Engineer: The target is an Rsd/AlgQ family anti-sigma factor from Halomonadaceae: MDKAAYHKRWDQLEQMQREYSNLPESGVENLEALHKMLVNTFREFVVACYCDHWRDAYRGAAFPLDSDREVLIARAIKAHHWTPGIATSLSSYDLALSLIDELATFTLTEMAVHVSYMNLQALPKADYQALIQPHE

The starting design is an 85-residue minibinder: MSKKQQVLRLLKEIAFDYRVGIISNKKDLEKALKKLEKDLKEIYKDQPELVDIKEFVKMVKEVFLNAEDEDELGYNLIMLRGNLQ

Where do they meet?

Analyst: Binder helix 1 runs from the target's acidic D11 and E14 to its stretch between H114 and Y128. Binder helix 4 lies against target L31, L34, A122 and P124. All structures and binding outcomes here are computed, with no experiment behind them.

Engineer: K12R changes a helix 1 lysine that forms a salt bridge with target E14 and a hydrogen bond with N119. Is the prediction stronger binder, weaker binder or no change?

Analyst: A stronger predicted binder, and it becomes the current lead. Arginine keeps both links and adds a hydrogen bond to the backbone of target N119. Its extra donors probably outweigh the nearby positive charge of target R18.

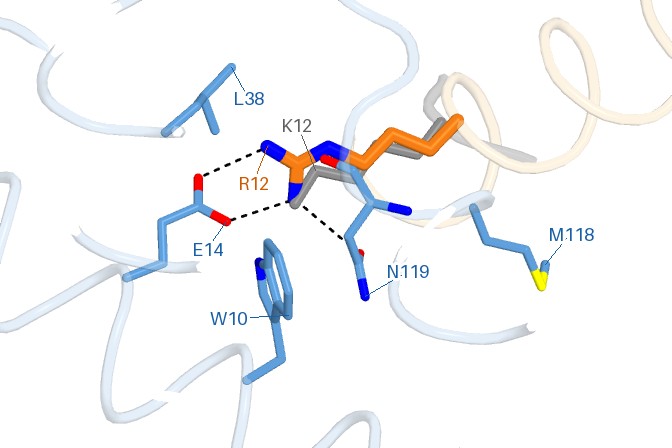
K12R near target E14 and N119, with the old side chain gray, the new one orange and target residues blue. The close-ups each come from a single predicted structure, whose polar contacts are dashed; only those that persist from model to model count as bonds in the text.

Engineer: Take L8K, A15L and R81W together. Binder L8 grazes target E14, A15 rests on target Q121, and R81 pairs with target E25. Do they help or hurt?

Analyst: They hurt predicted binding badly. No reliable pose emerges, so contacts cannot show which mutation is responsible.

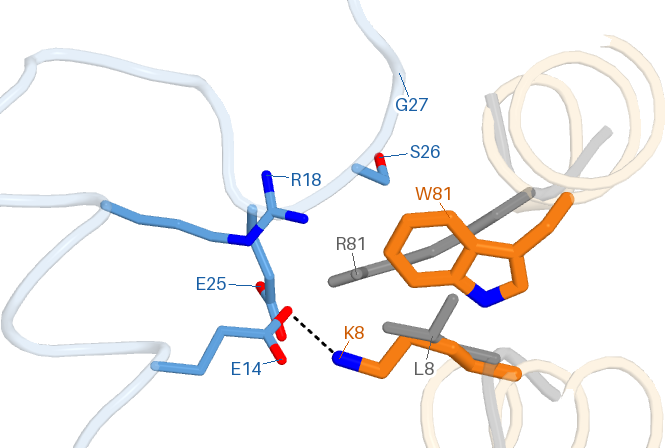
R81W and L8K near target E14, R18 and E25.

Engineer: Next are Q5R, I78V and R81S. Binder Q5 hydrogen-bonds to target D11, I78 touches target A122, and R81 sits near target R18 while pairing with E25. What is the impact?

Analyst: Predicted binding strength increases greatly, and all three join the current lead. Binder R5, on helix 1, forms salt bridges with target D11 and E14 and hydrogen-bonds to Q15 and the E25 backbone. V78 stays on target A122, while S81 makes a backbone hydrogen bond with target S26. Better charge pairing and less repulsion from target R18 may both contribute.

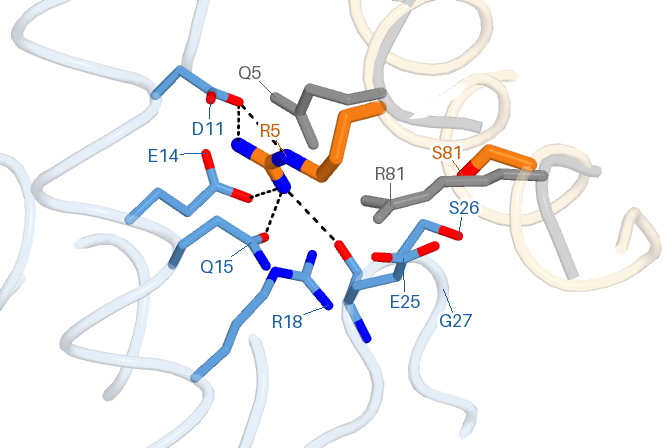
Q5R and R81S near target D11, E14, R18 and S26.

Engineer: R5Q alone puts glutamine back in place of the arginine bridging target D11 and E14. Would that be a step backward?

Analyst: Yes, predicted binding worsens. Glutamine keeps only a hydrogen bond to target Q15. Binder R9 takes up target D11, apparently without replacing what arginine provides at position 5.

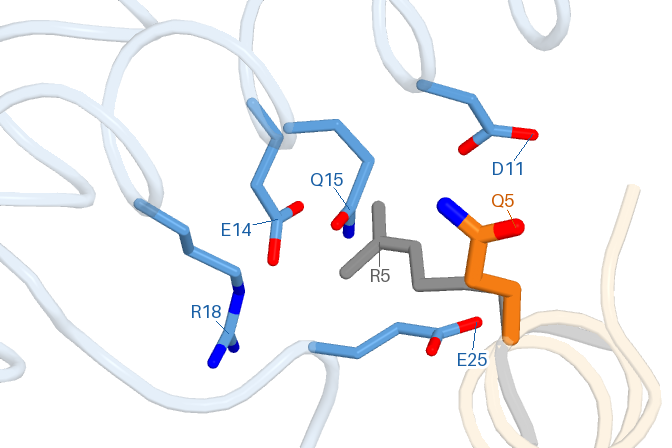
R5Q near target D11, E14 and Q15.

Engineer: R5E reverses that arginine's charge. With it comes R19I, at a helix 1 arginine that hydrogen-bonds to target Y128 and the backbones of Q121 and L123. What is the net effect?

Analyst: A large net loss in predicted binding, with no dependable pose. Glutamate may repel the target's acids, and isoleucine's side chain cannot donate hydrogen bonds, but this design does not separate the two.

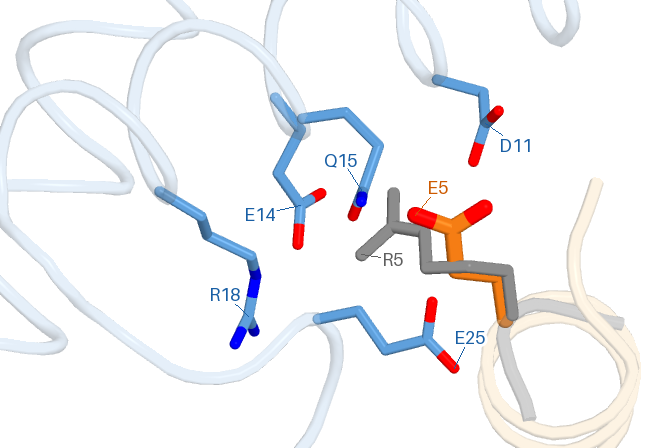
R5E laid onto the earlier design's pose, near target D11, E14 and E25.

Engineer: Now R5Q comes with S2T and Y75W. Binder S2 hydrogen-bonds to target E25, while Y75 lies against target L31 and L34 and bonds to the E29 backbone. Tighter or looser than the current lead?

Analyst: Looser, as modelled. T2 retains target E25, and W75 keeps the target leucines but loses the backbone bond. Q5 again holds only target Q15, which could account for the decline by itself.

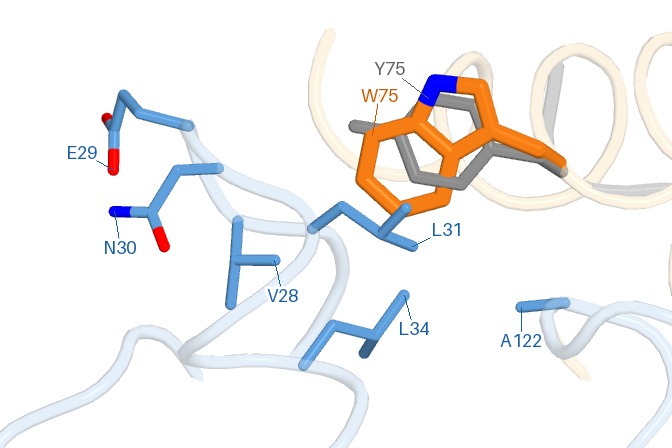
Y75W near target E29, L31 and L34.

Engineer: Consider R12V, E13D and D71S. Binder R12 engages target E14 and N119, E13 touches target M118, and D71 meets target P124 and the K125 backbone. Stronger, weaker or unchanged?

Analyst: Much weaker in the prediction, and the binder cannot be placed with confidence. Losing arginine's polar network is a plausible cause, though no mutation is isolated.

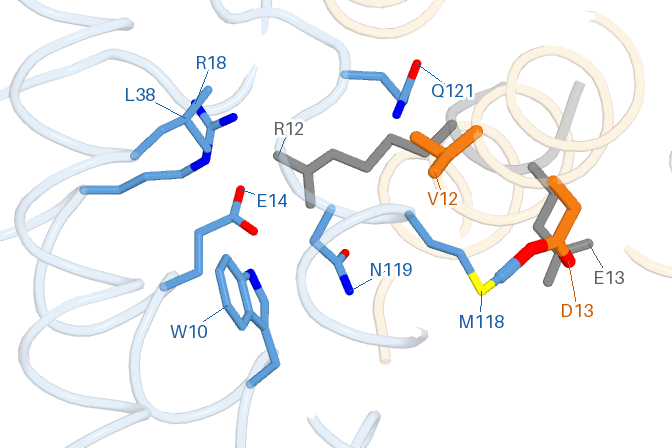
R12V and E13D near target E14, M118 and N119.

Engineer: Do F16Y, D71Q and G74N help or hurt? Binder F16 nestles among target H114, Y117, M118 and Q121. On helix 4, D71 bonds to the target K125 backbone, and G74 skims target Q121 and A122.

Analyst: They hurt predicted binding severely. Y16 loses target Y117, Q71 trades its backbone bond for contact with target L31, and N74 presses against target Q121 and A122. Binder R5 also loses hydrogen bonds, suggesting that the added bulk shifts the fit.

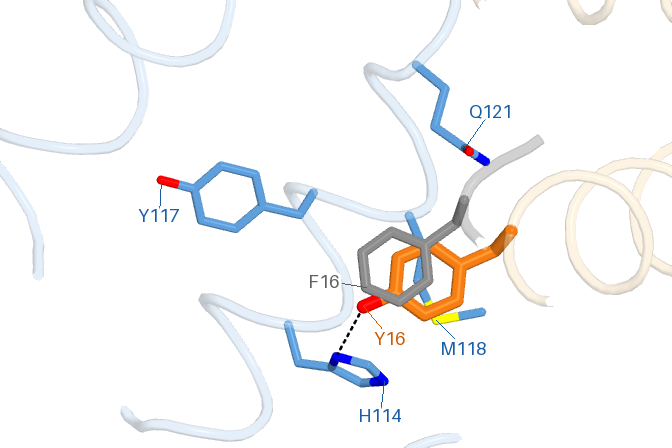
F16Y near target H114, Y117, M118 and Q121.

Engineer: What is the impact of R5Q with G74A, changing the arginine at the target's acidic patch and that lightly touching glycine?

Analyst: Predicted binding strength is about unaffected, and the current lead stays. Q5 rests on target Q15 and E25, A74 grazes target Q121, and binder M79 gains target L34. Alanine may offset the cost of R5Q, perhaps by steadying helix 4, but its contacts do not explain this.

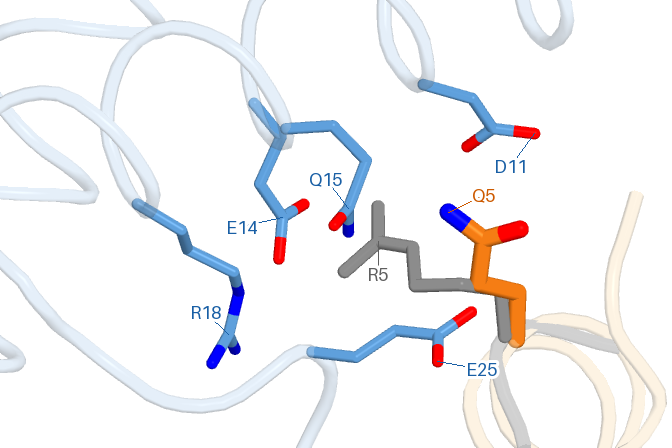
R5Q near target D11, Q15 and E25.

Engineer: R19L replaces the arginine bonded to target Q121, L123 and Y128. Is that a step backward?

Analyst: Yes, predicted binding worsens sharply, leaving no trustworthy pose. The target loop's backbone oxygens probably need hydrogen-bond donors, which leucine's side chain lacks.

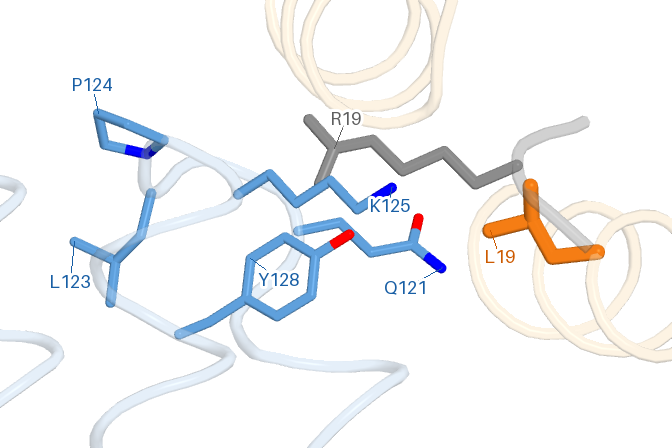
R19L near target Q121, L123 and Y128.

Engineer: L10A in helix 1 and L84V near the binder's C-terminus change residues with no consistent target contact. What is the net effect?

Analyst: A net gain in predicted binding, so both enter the current lead. Neither new residue holds onto the target either. The contacts leave the gain unexplained, though an effect on the binder's own packing is possible.

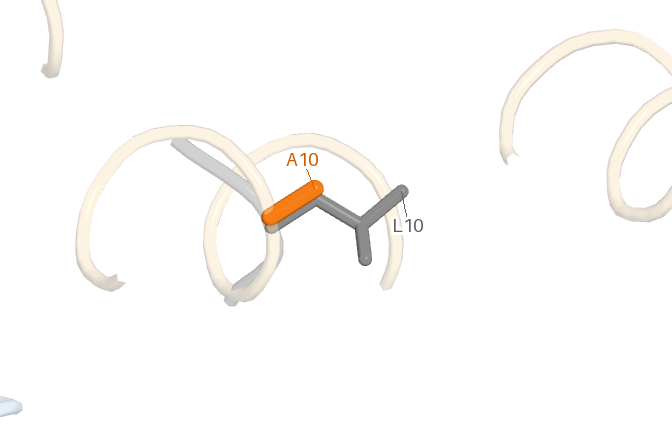
L10A, with no target residue close enough to draw.

Engineer: Next come K4Q, R5K and E70Q. Binder K4 touches target E25, R5 bridges target D11 and E14, and E70 pairs with target K125. Tighter or looser?

Analyst: Far looser, by prediction. Q4 bonds to target S26, K5 keeps target Q15 and E25 but neither salt bridge, and Q70 loses steady contact. The lost charge pairs probably matter, and lysine does not reproduce arginine's network here.

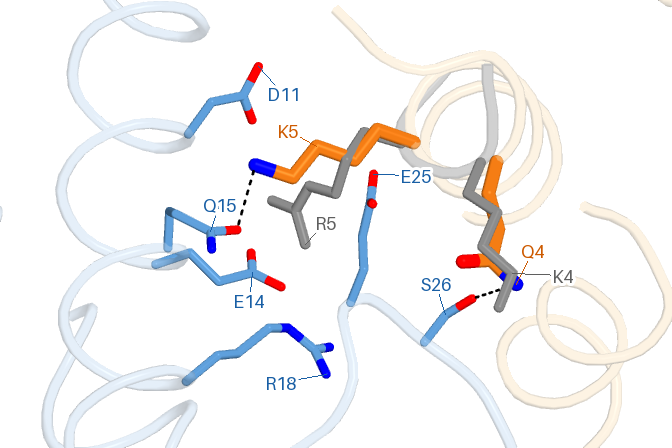
R5K and K4Q near target D11, E14, E25 and S26.

Engineer: E13K reverses the charge of a helix 1 residue touching target M118. Which bin: stronger, weaker or no change?

Analyst: A weaker predicted binder. Lysine still touches target M118, but binder R5 loses target Q15. Another positive charge near binder R9 and R12 might unsettle this face of the helix.

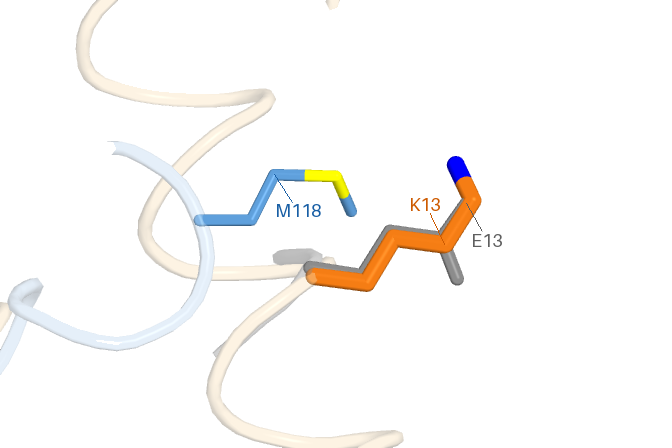
E13K beside target M118.

Engineer: R5L puts a hydrophobic side chain where arginine pairs with target D11 and E14. Does it help or hurt?

Analyst: It hurts predicted binding. Leucine lies against target Q15 and E25 without salt bridges or hydrogen bonds, so packing alone seems a poor substitute on this polar patch.

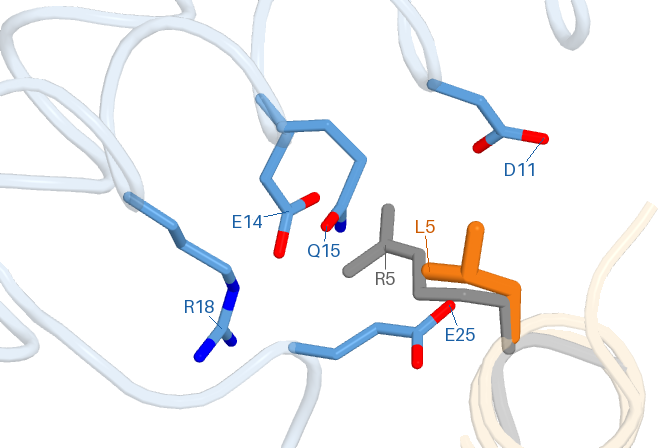
R5L near target D11, E14, Q15 and E25.

Engineer: F16W enlarges the helix 1 ring seated among target H114, Y117, M118 and Q121. What is the impact?

Analyst: Predicted binding strength decreases. Tryptophan loses target H114 and the backbone hydrogen bond to Q121, while binder R19 loses its bond to the target Q121 backbone. The larger ring probably sits differently and disturbs its neighbor.

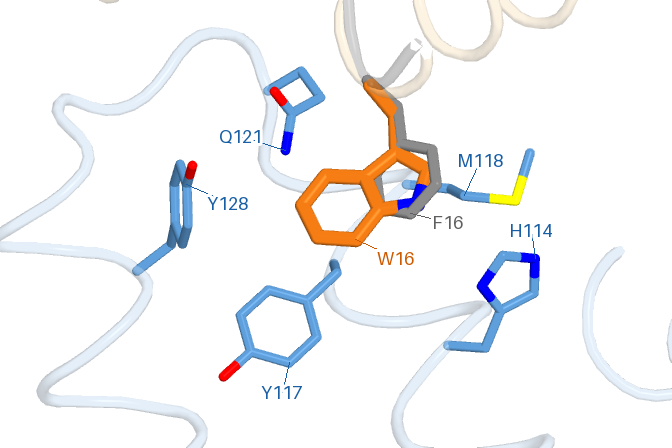
F16W near target H114, Y117, M118 and Q121.

Engineer: F16V puts a small branched side chain in that same seat. A step backward?

Analyst: Yes, a large one in predicted binding. Valine also loses target H114 and the Q121 bond, and binder R12 lets go of the target N119 backbone. Valine is likely too short to fill the space.

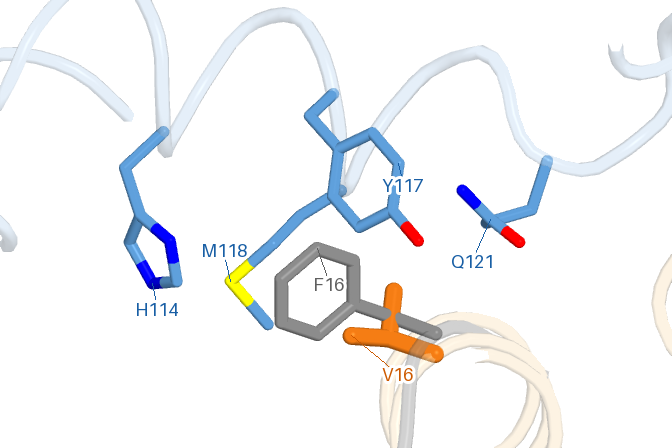
F16V near target H114, Y117, M118 and Q121.

Engineer: What is the net effect of R19V, at the arginine that reaches target Y128 and the Q121 and L123 backbones?

Analyst: A heavy net loss in predicted binding, with no reliable placement. As with leucine, the likely cause is the loss of arginine's reach and donors.

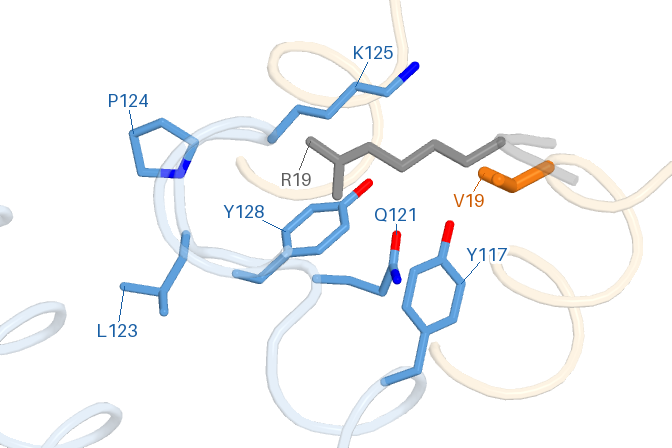
R19V near target Q121, L123 and Y128.

Engineer: Take M1N with Y75F. Binder M1 touches target D11, and Y75 covers target L31 and L34. Tighter or looser than the current lead?

Analyst: Looser, in the model. F75 keeps both target leucines, but N1 only brushes target D11, and binder R5 loses target E14. The binder's N-terminal end may be less well seated, though either mutation could be responsible.

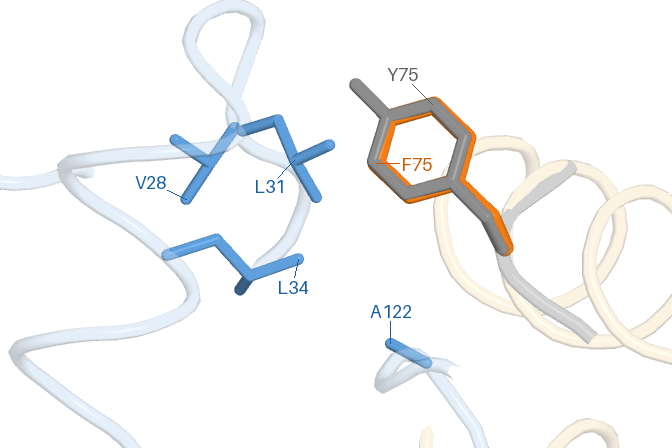
Y75F near target L31 and L34.

Engineer: Sort K4L, R12K and S81T, taken together, as stronger, weaker or unchanged. Binder K4 touches target E25, R12 engages target E14 and N119, and S81 bonds to target S26.

Analyst: A much weaker predicted binder. L4 rests on target E25 and S26, K12 loses the target N119 backbone, and T81 only skims target S26 and G27. Reversing K12R probably contributes, but the other mutations may share the cost.

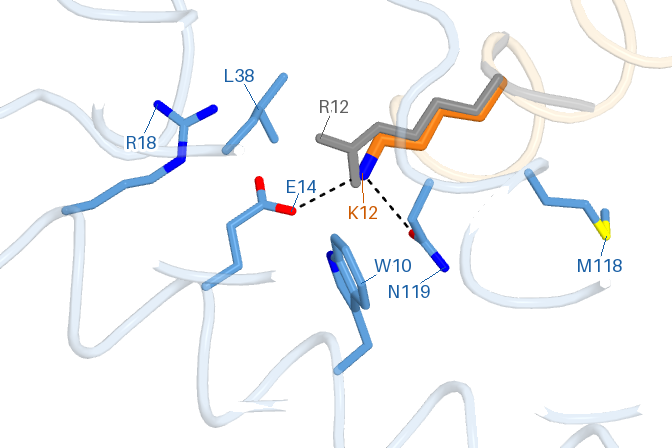
R12K near target E14, R18 and N119.

Engineer: Which design ranks highest overall?

Analyst: The one carrying Q5R, L10A, K12R, I78V, R81S and L84V. It has a confidently modelled interface and is predicted to bind far better than the start: MSKKRQVLRALREIAFDYRVGIISNKKDLEKALKKLEKDLKEIYKDQPELVDIKEFVKMVKEVFLNAEDEDELGYNLVMLSGNVQ

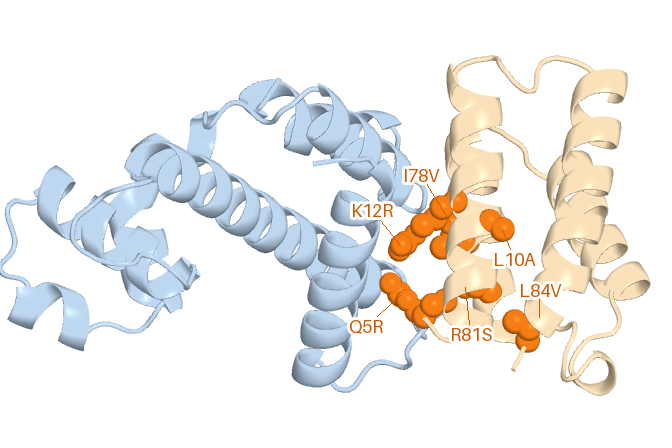
The final complex, with the target pale blue, the binder pale orange and side chains that differ from the start as orange spheres.

Engineer: What does this target want from a binder?

Analyst: The predictions favor three arginines and a phenylalanine along binder helix 1. R5 pairs with target D11 and E14, R12 engages target E14 and N119, and R19 bonds to target Q121, L123 and Y128. Each arginine also reaches the target backbone, which suggests that hydrogen-bond geometry matters alongside charge. F16 fits the target surface around H114, Y117 and M118 better than larger tryptophan or smaller valine.

On binder helix 4, the favored design sets acidic E70 and D71 by target K125, aromatic Y75 on target L31 and L34, V78 on target A122, and small S81 by target S26. These preferences are less certain, because those positions change only alongside others.

The predictions argue most strongly against aliphatic replacements for binder R19 and a small side chain at position 16. They also disfavor lysine at binder position 13 and, in nearly every design, giving up arginine at 5 or 12.